# Shaping a minibinder for an Acinetobacter helix-turn-helix protein

The target, a helix-turn-helix domain-containing protein from Acinetobacter: MTELNFEELYLMALMNSNKPKKRPNWVHVEKHGPGSTKAHQICRYFGIDPEGTVFEAESKEGLSMNIILTEADLDVALDNGDSYRDVLNHVAFLLIEKVLVKTRGNKTEAAQILGMTRETLNKVIKRVKAKKETKGG

The starting design, a 70-residue minibinder: MDSVAEVFRRQFPGGIFFEQVARDPYPRRLLSYARQLVMAVLDGDRRGARRALRRARRALRRYQRALARQ

This is the structural model for those sequences.
Amino acid sequence: MTELNFEELYLMALMNSNKPKKRPNWVHVEKHGPGSTKAHQICRYFGIDPEGTVFEAESKEGLSMNIILTEADLDVALDNGDSYRDVLNHVAFLLIEKVLVKTRGNKTEAAQILGMTRETLNKVIKRVKAKKETKGG
Amino acid sequence: MDSVAEVFRRQFPGGIFFEQVARDPYPRRLLSYARQLVMAVLDGDRRGARRALRRARRALRRYQRALARQ
């Protein structure tokens, strides 16, 4: 959770910029580029109430979880020549990290949320952690 | 190449905002491509998303090079 991606950079710019306090959040987004339809969609994409007056994500995990994996991400993986197993391990790593942050490192609770045993979770963590250290990532 | 997070933490310790970068073409262009990425994802435009991501990465590299010359 320490690395920003480009989508999070855009969100950060929106969150930090001067926002009219009396106007809906979608108006703030519209001011910085897109028309009103796209502005509403962008708010919802980031988990921000477009009709609210407080510009903050309503996701319990901070930034929206609906951007964890997109078809565009898969296209990039295929263009880079990533194997089937590499893609699956990367998705597993991201999901497990998100849940572990949510549970403050409590693996028993994380396993329950993920629908697996703690033993199975430990195996998956070992597998995906070993892959990440090998790739330097 | 430093991550986008590392570059922006160093250059904008109080956070990046649109008013701050309005006159600097490097971070402005980077934010524009970041917005284009979000819009392409929302539209289901897979080719557009890949293109926006490539351009954002290139814009970050160009920004890092410009900063190194200062």

The site on the target is largely helical. It runs from F6, L9, Y10 and A13 to I42, Y45 and F46, with charges at E7 and K38 and loops around S17 and H32. The binder meets it with three helices and the loop that follows the first of them.

All structures here are computer models, and all effects on binding are predicted from them, not measured. Each trial alters the working design, the best variant so far. Changes always name binder residues.

## The third helix and the binding loop

Trial 1 makes R57A, shortening a third-helix arginine that rests against target F6. Predicted binding is about the same, and the starting design stays. Alanine only grazes F6, which suggests that the long side chain adds little there.

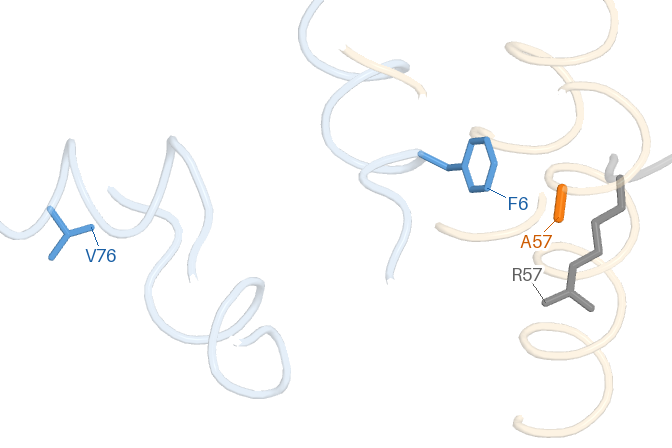
R57A near target F6 and V76, with the old side chain in gray, the new one in orange and target residues in blue. Dashes in these pictures mark polar contacts in a single prediction; the text follows the consensus of the predictions, so the two can differ.

Trial 2 combines I16N/F17S/F18L/A56L. In the binder's loop, I16 touches target L9, M12 and A13, F17 meets target N16 and S17, and F18 lies against target Y10, A13, L14 and H32. Binder A56 touches target F6. The variant is predicted to bind more weakly and is set aside. Its placement is too uncertain to assign contacts, though losing so much nonpolar surface from the loop is a plausible cause.

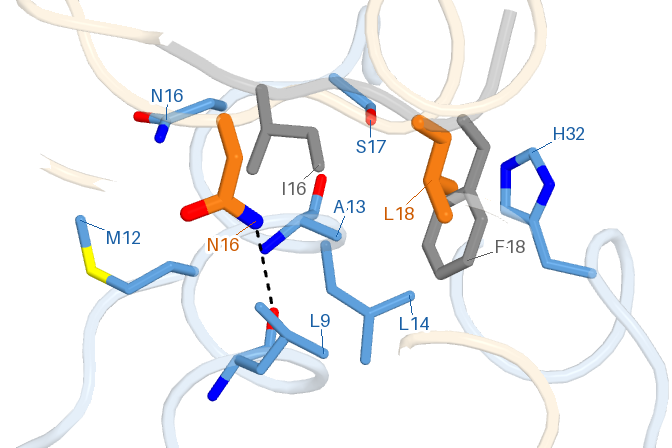
F18L and I16N with target L9, M12, A13, L14, N16, S17 and H32.

Trial 3 tries G15P/F17S in the same loop. The glycine just brushes target N16, while the phenylalanine covers target N16 and S17. The pair is expected to help and enters the working design. Proline now packs against target N16, and serine keeps both of the ring's neighbors. Proline may steady the loop, or serine may suit this polar edge, but the trial cannot separate them.

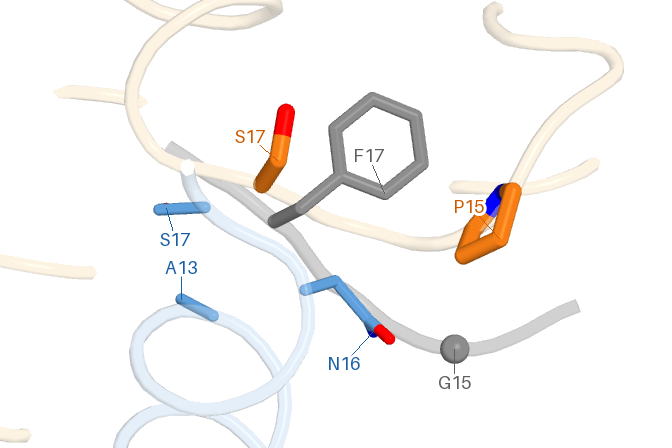
F17S and G15P beside target A13, N16 and S17.

## The loop and the second helix

Trial 4 makes E19D/L31Y/R35K/V41A. Binder E19 hydrogen-bonds to target S17 and the backbone of N18. On the second helix, L31 touches target L9 and A13, R35 lies along target Y10 and bonds to the H32 backbone, and V41 meets target Y45. Predicted binding is far weaker, so the set is dropped. Aspartate makes no lasting contact and lysine loses the bond to H32, while tyrosine and alanine keep the old neighbors. The missing hydrogen bonds may contribute, particularly those the shorter aspartate cannot reach.

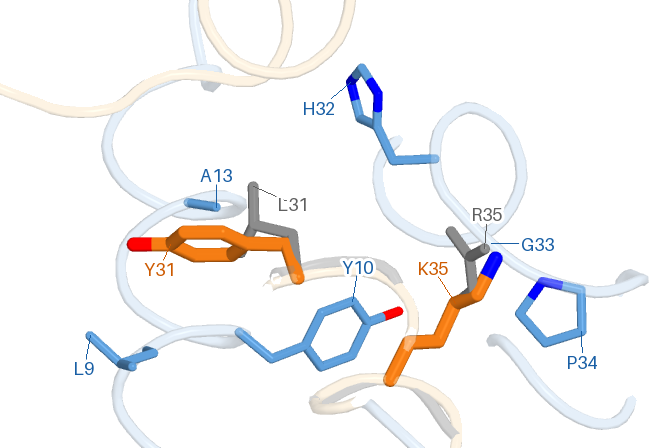
R35K and L31Y with target L9, Y10, A13, H32, G33 and P34, the old binder overlaid on the new pose.

Trial 5 tests F18Q alone. This loop ring sits among target Y10, A13, L14, S17 and H32, and its backbone bonds to that serine. The change is expected to hurt badly, and F18 stays. No reliable bound arrangement emerges. A flexible, polar amide is probably a poor substitute for a flat ring among these largely nonpolar and aromatic neighbors.

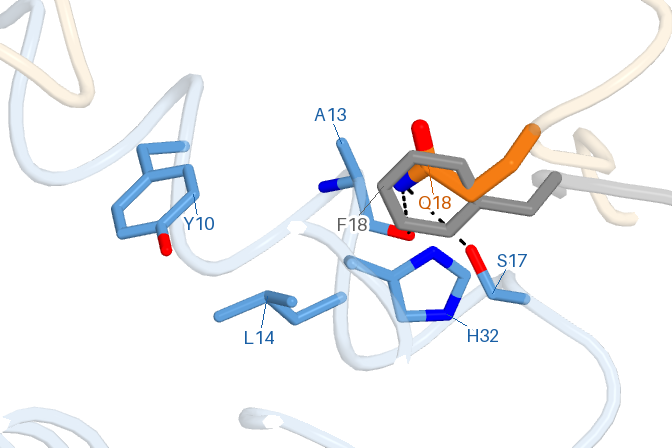
F18Q among target Y10, A13, L14, S17 and H32.

Trial 6 makes L42V on the second helix, where leucine touches target Q41, I42 and Y45. The variant is predicted to bind more tightly and becomes the working design. Valine keeps those partners, while binder V38 gains target I42 and binder R57 forms a salt bridge with target E3. A side chain that branches nearer the backbone may let the helix settle more closely.

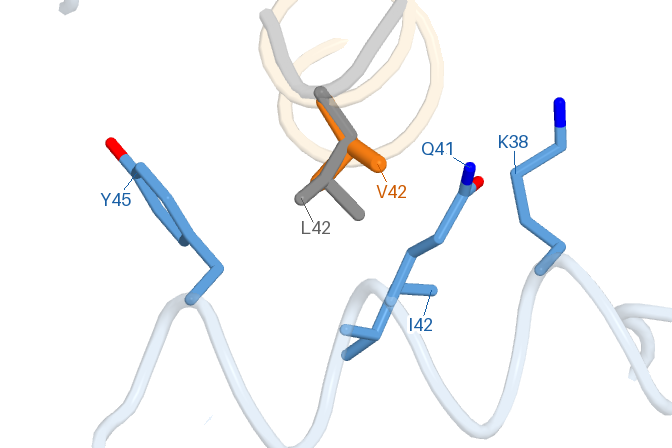
L42V with target K38, Q41, I42 and Y45, the old binder overlaid on the new pose.

Trial 7, F18A/L31F, removes the loop's ring from between target Y10, L14 and H32 and puts a ring where leucine touches target L9, Y10 and A13. The pair is expected to hurt and is not kept. Alanine forms backbone bonds to target A13 and S17 but packs only against H32, and phenylalanine touches target Y10 and A13. The new ring apparently cannot make up for the old one.

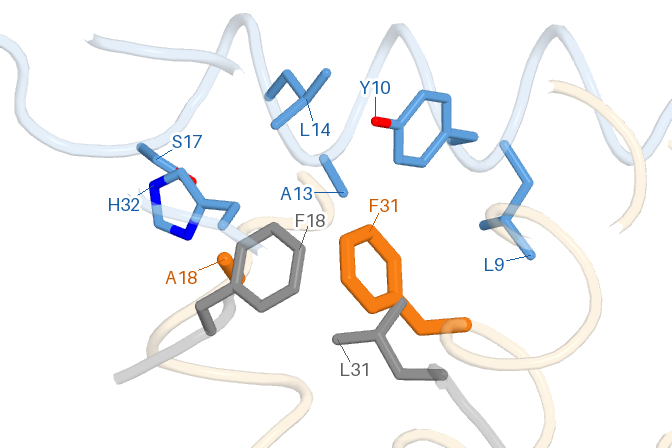
F18A and L31F with target L9, Y10, A13, L14, S17 and H32.

In trial 8, V42I adds a carbon to the valine facing target Q41, I42 and Y45. The prediction hardly moves, so valine stays. Isoleucine reaches the same residues and also branches next to the backbone, which may explain why either serves.

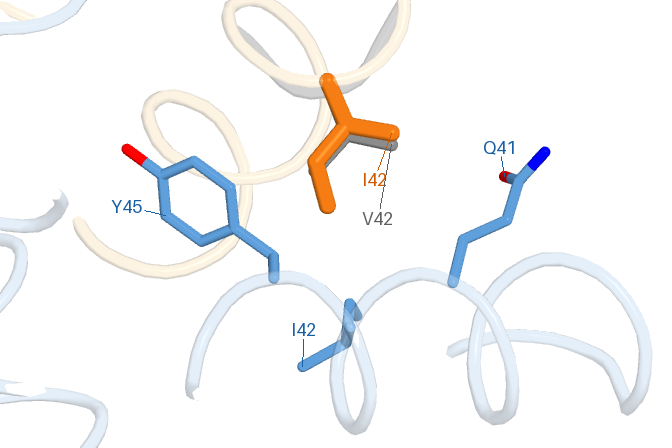
V42I with target Q41, I42 and Y45, the old binder overlaid on the new pose.

Trial 9 makes F18L/A34N, replacing the ring beside target Y10 and H32 and a second-helix alanine that touches target F6. This variant is predicted to bind far more weakly and is discarded. The models give it no dependable position. Leucine may fill the ring's space poorly, and asparagine may force a polar group against F6.

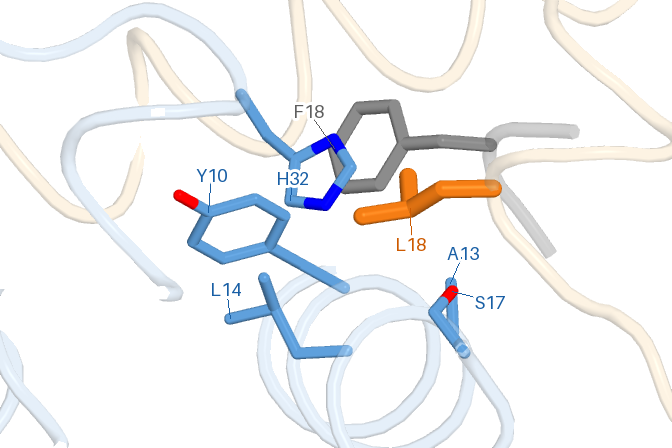
F18L among target Y10, A13, L14, S17 and H32.

Trial 10 tries P15G/R35I. The proline rests on target N16, and the arginine touches target Y10 and P34 while bonding to the H32 backbone. Predicted binding is essentially unchanged, and the working design stands. Glycine only skims target M12 and N16, isoleucine keeps just Y10, and binder I16 regains target M12. Unless the effects cancel, neither the proline nor the arginine's hydrogen bond seems essential.

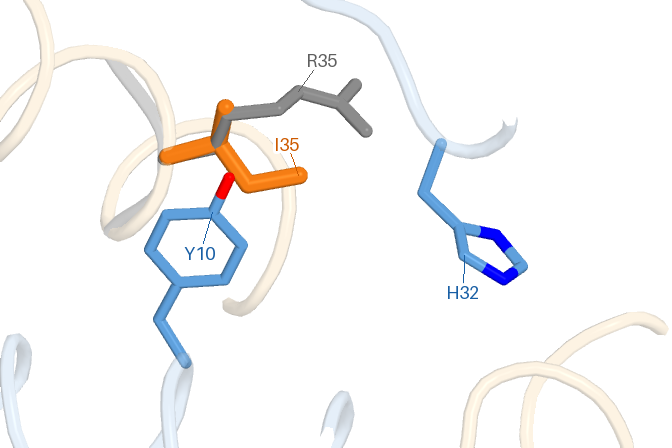
R35I with target Y10 and H32, the old binder overlaid on the new pose.

Trial 11 combines A5I/S17L/F18E/L37I. Binder A5, on the first helix, has no regular partner. The serine touches target N16, the ring lies between target Y10, L14 and H32, and the leucine meets target E7. The set is expected to hurt greatly and is left behind. Binder I5 reaches target N5, E8 and L9, L17 keeps target N16, and I37 shifts to target F6. However, binder E18 scarcely reaches the target, and its neighbor E19 loses its hydrogen bonds. A charge in the ring's place probably dislodges the loop.

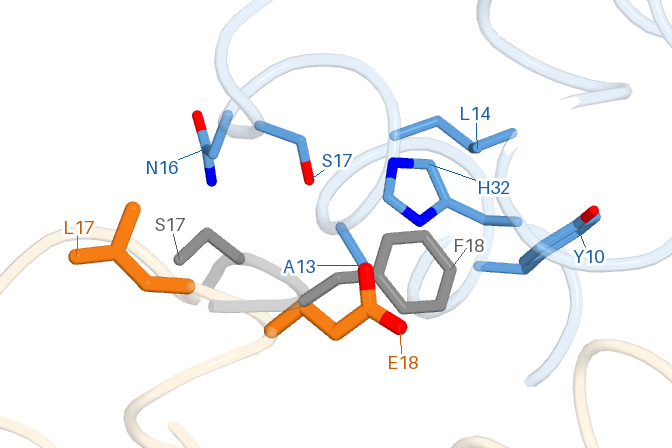
F18E and S17L with target Y10, A13, L14, N16, S17 and H32.

## Around target F6, E7 and Y10

Trial 12 makes P15G/L30I/V41R/V42I. The proline touches target N16 and the leucine target F6 and L9. Both valines meet target Y45, with binder V42 also reaching target Q41 and I42. Tighter binding is predicted, and all four changes are carried forward. Arginine keeps Y45 and adds a salt bridge to target E7. Glycine loosens its contact, binder I30 retains only target F6, and position 42 keeps its partners. The charge pair is an appealing explanation, though V41R is not tested alone.

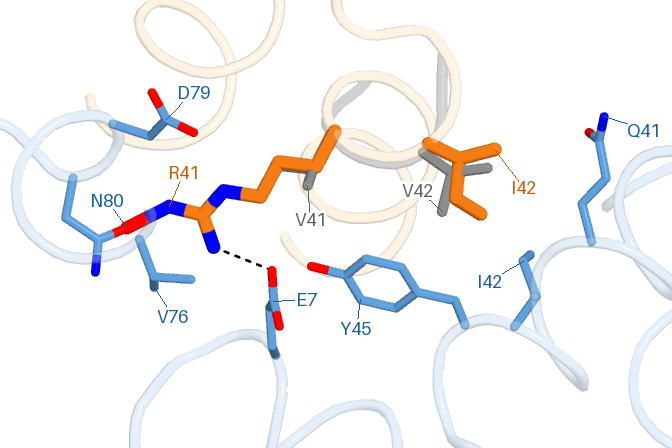
V42I and V41R with target E7, Q41, I42, Y45, V76, D79 and N80, the old binder overlaid on the new pose.

Trial 13 makes A34L/R46K. The alanine sits against target F6, while the third-helix arginine has no persistent contact. The variant is predicted to bind much more weakly and is rejected. Leucine still touches F6 and lysine stays free, but the first helix's contacts shift and binder I16 loses target L9 and M12. Extra bulk at position 34 may wedge the surfaces apart.

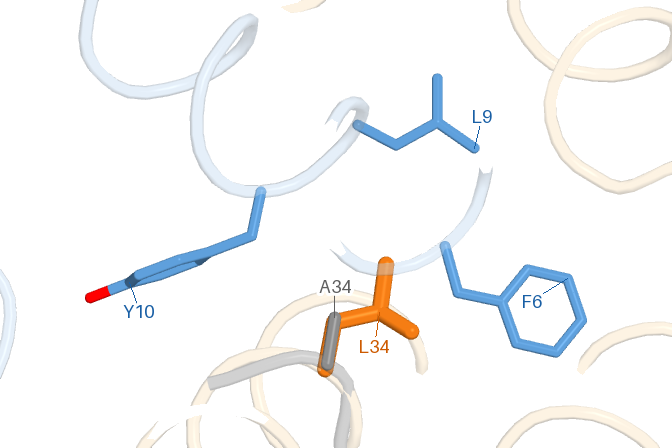
A34L beside target F6, L9 and Y10.

Trial 14, F18Y/A56V, adds a hydroxyl to the ring near target Y10 and H32 and enlarges an alanine touching target F6. The expected effect is neutral, and neither change is kept. Tyrosine holds the ring's contacts except Y10, and valine still meets F6. Preserving an aromatic ring probably explains the tolerance in the loop.

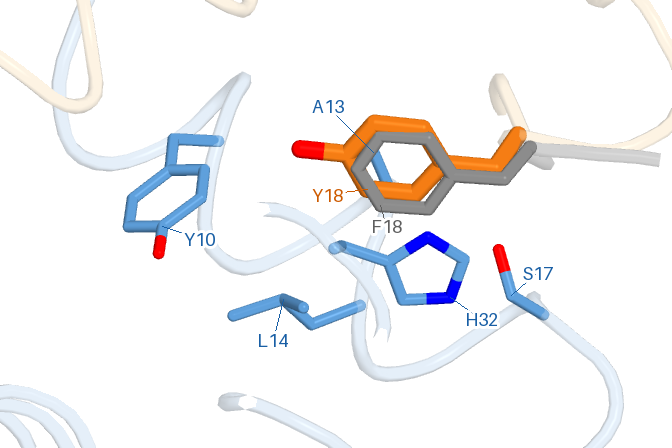
F18Y among target Y10, A13, L14, S17 and H32.

Trial 15 tests L37Y, where leucine lies against target E7. Predicted binding is similar, so leucine remains. Tyrosine touches the same glutamate, while binder R41 loses its packing there. The larger side chain may simply trade one contact for another.

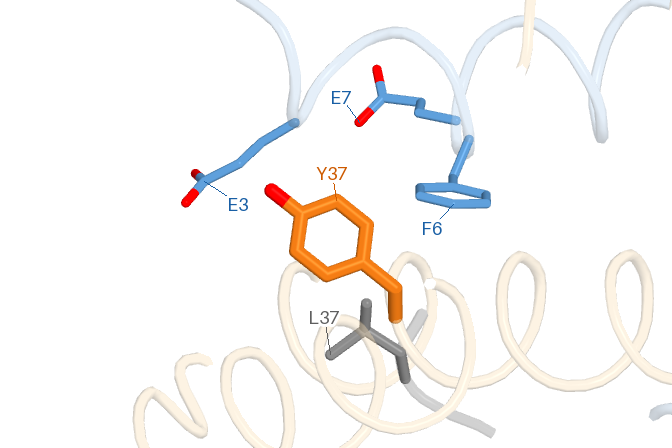
L37Y beside target E3, F6 and E7.

## The binder's amino terminus

Trial 16 makes D2E at an aspartate with no stable target contact. The change is expected to make no real difference and is not adopted. Glutamate keeps the charge and likewise finds no partner.

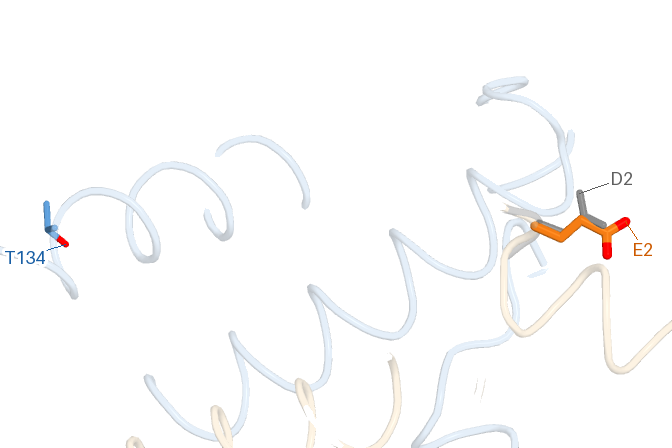
D2E shown with target T134.

## The whole interface

The best design in the series comes from trial 12. It differs from the start by F17S/L30I/V41R/L42I, is predicted to bind far more tightly, and has a confidently modelled interface.

Its sequence: MDSVAEVFRRQFPGGISFEQVARDPYPRRILSYARQLVMARIDGDRRGARRALRRARRALRRYQRALARQ

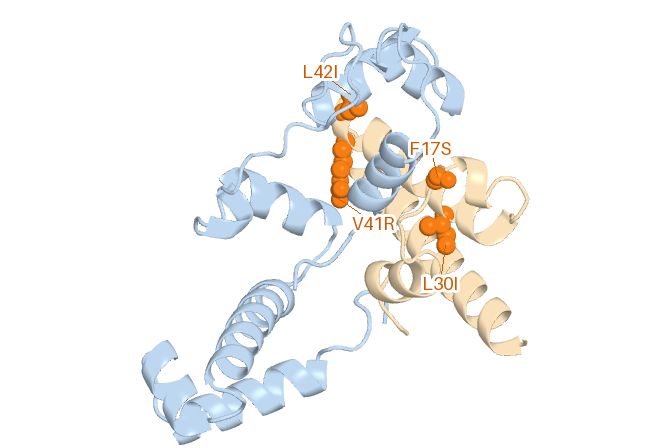
The final complex, with the target in pale blue, the binder in pale orange and side chains that differ from the start as orange spheres.

The predictions favor an aromatic ring at binder position 18, beside target A13, L14 and H32. Phenylalanine serves, and tyrosine appears tolerated. The best design flanks it with nonpolar I16 and with E19, which is long enough to hydrogen-bond to target S17 and N18. Binder position 17 needs no ring.

Along the second helix, the favored pattern is a small alanine at 34 against target F6, nonpolar side chains at 30, 31 and 38, and valine or isoleucine at 42 against target Y45. Arginine at 41 can pair with target E7, although its separate contribution is unknown, and binder D43 pairs with target K38. Binder positions 2, 37 and 57 tolerate the single changes tried.

The predictions argue against nonaromatic residues at binder position 18. Less directly, since these changes came with others, they also discourage a larger side chain at 34, a polar one at 16 and a shorter one at 19.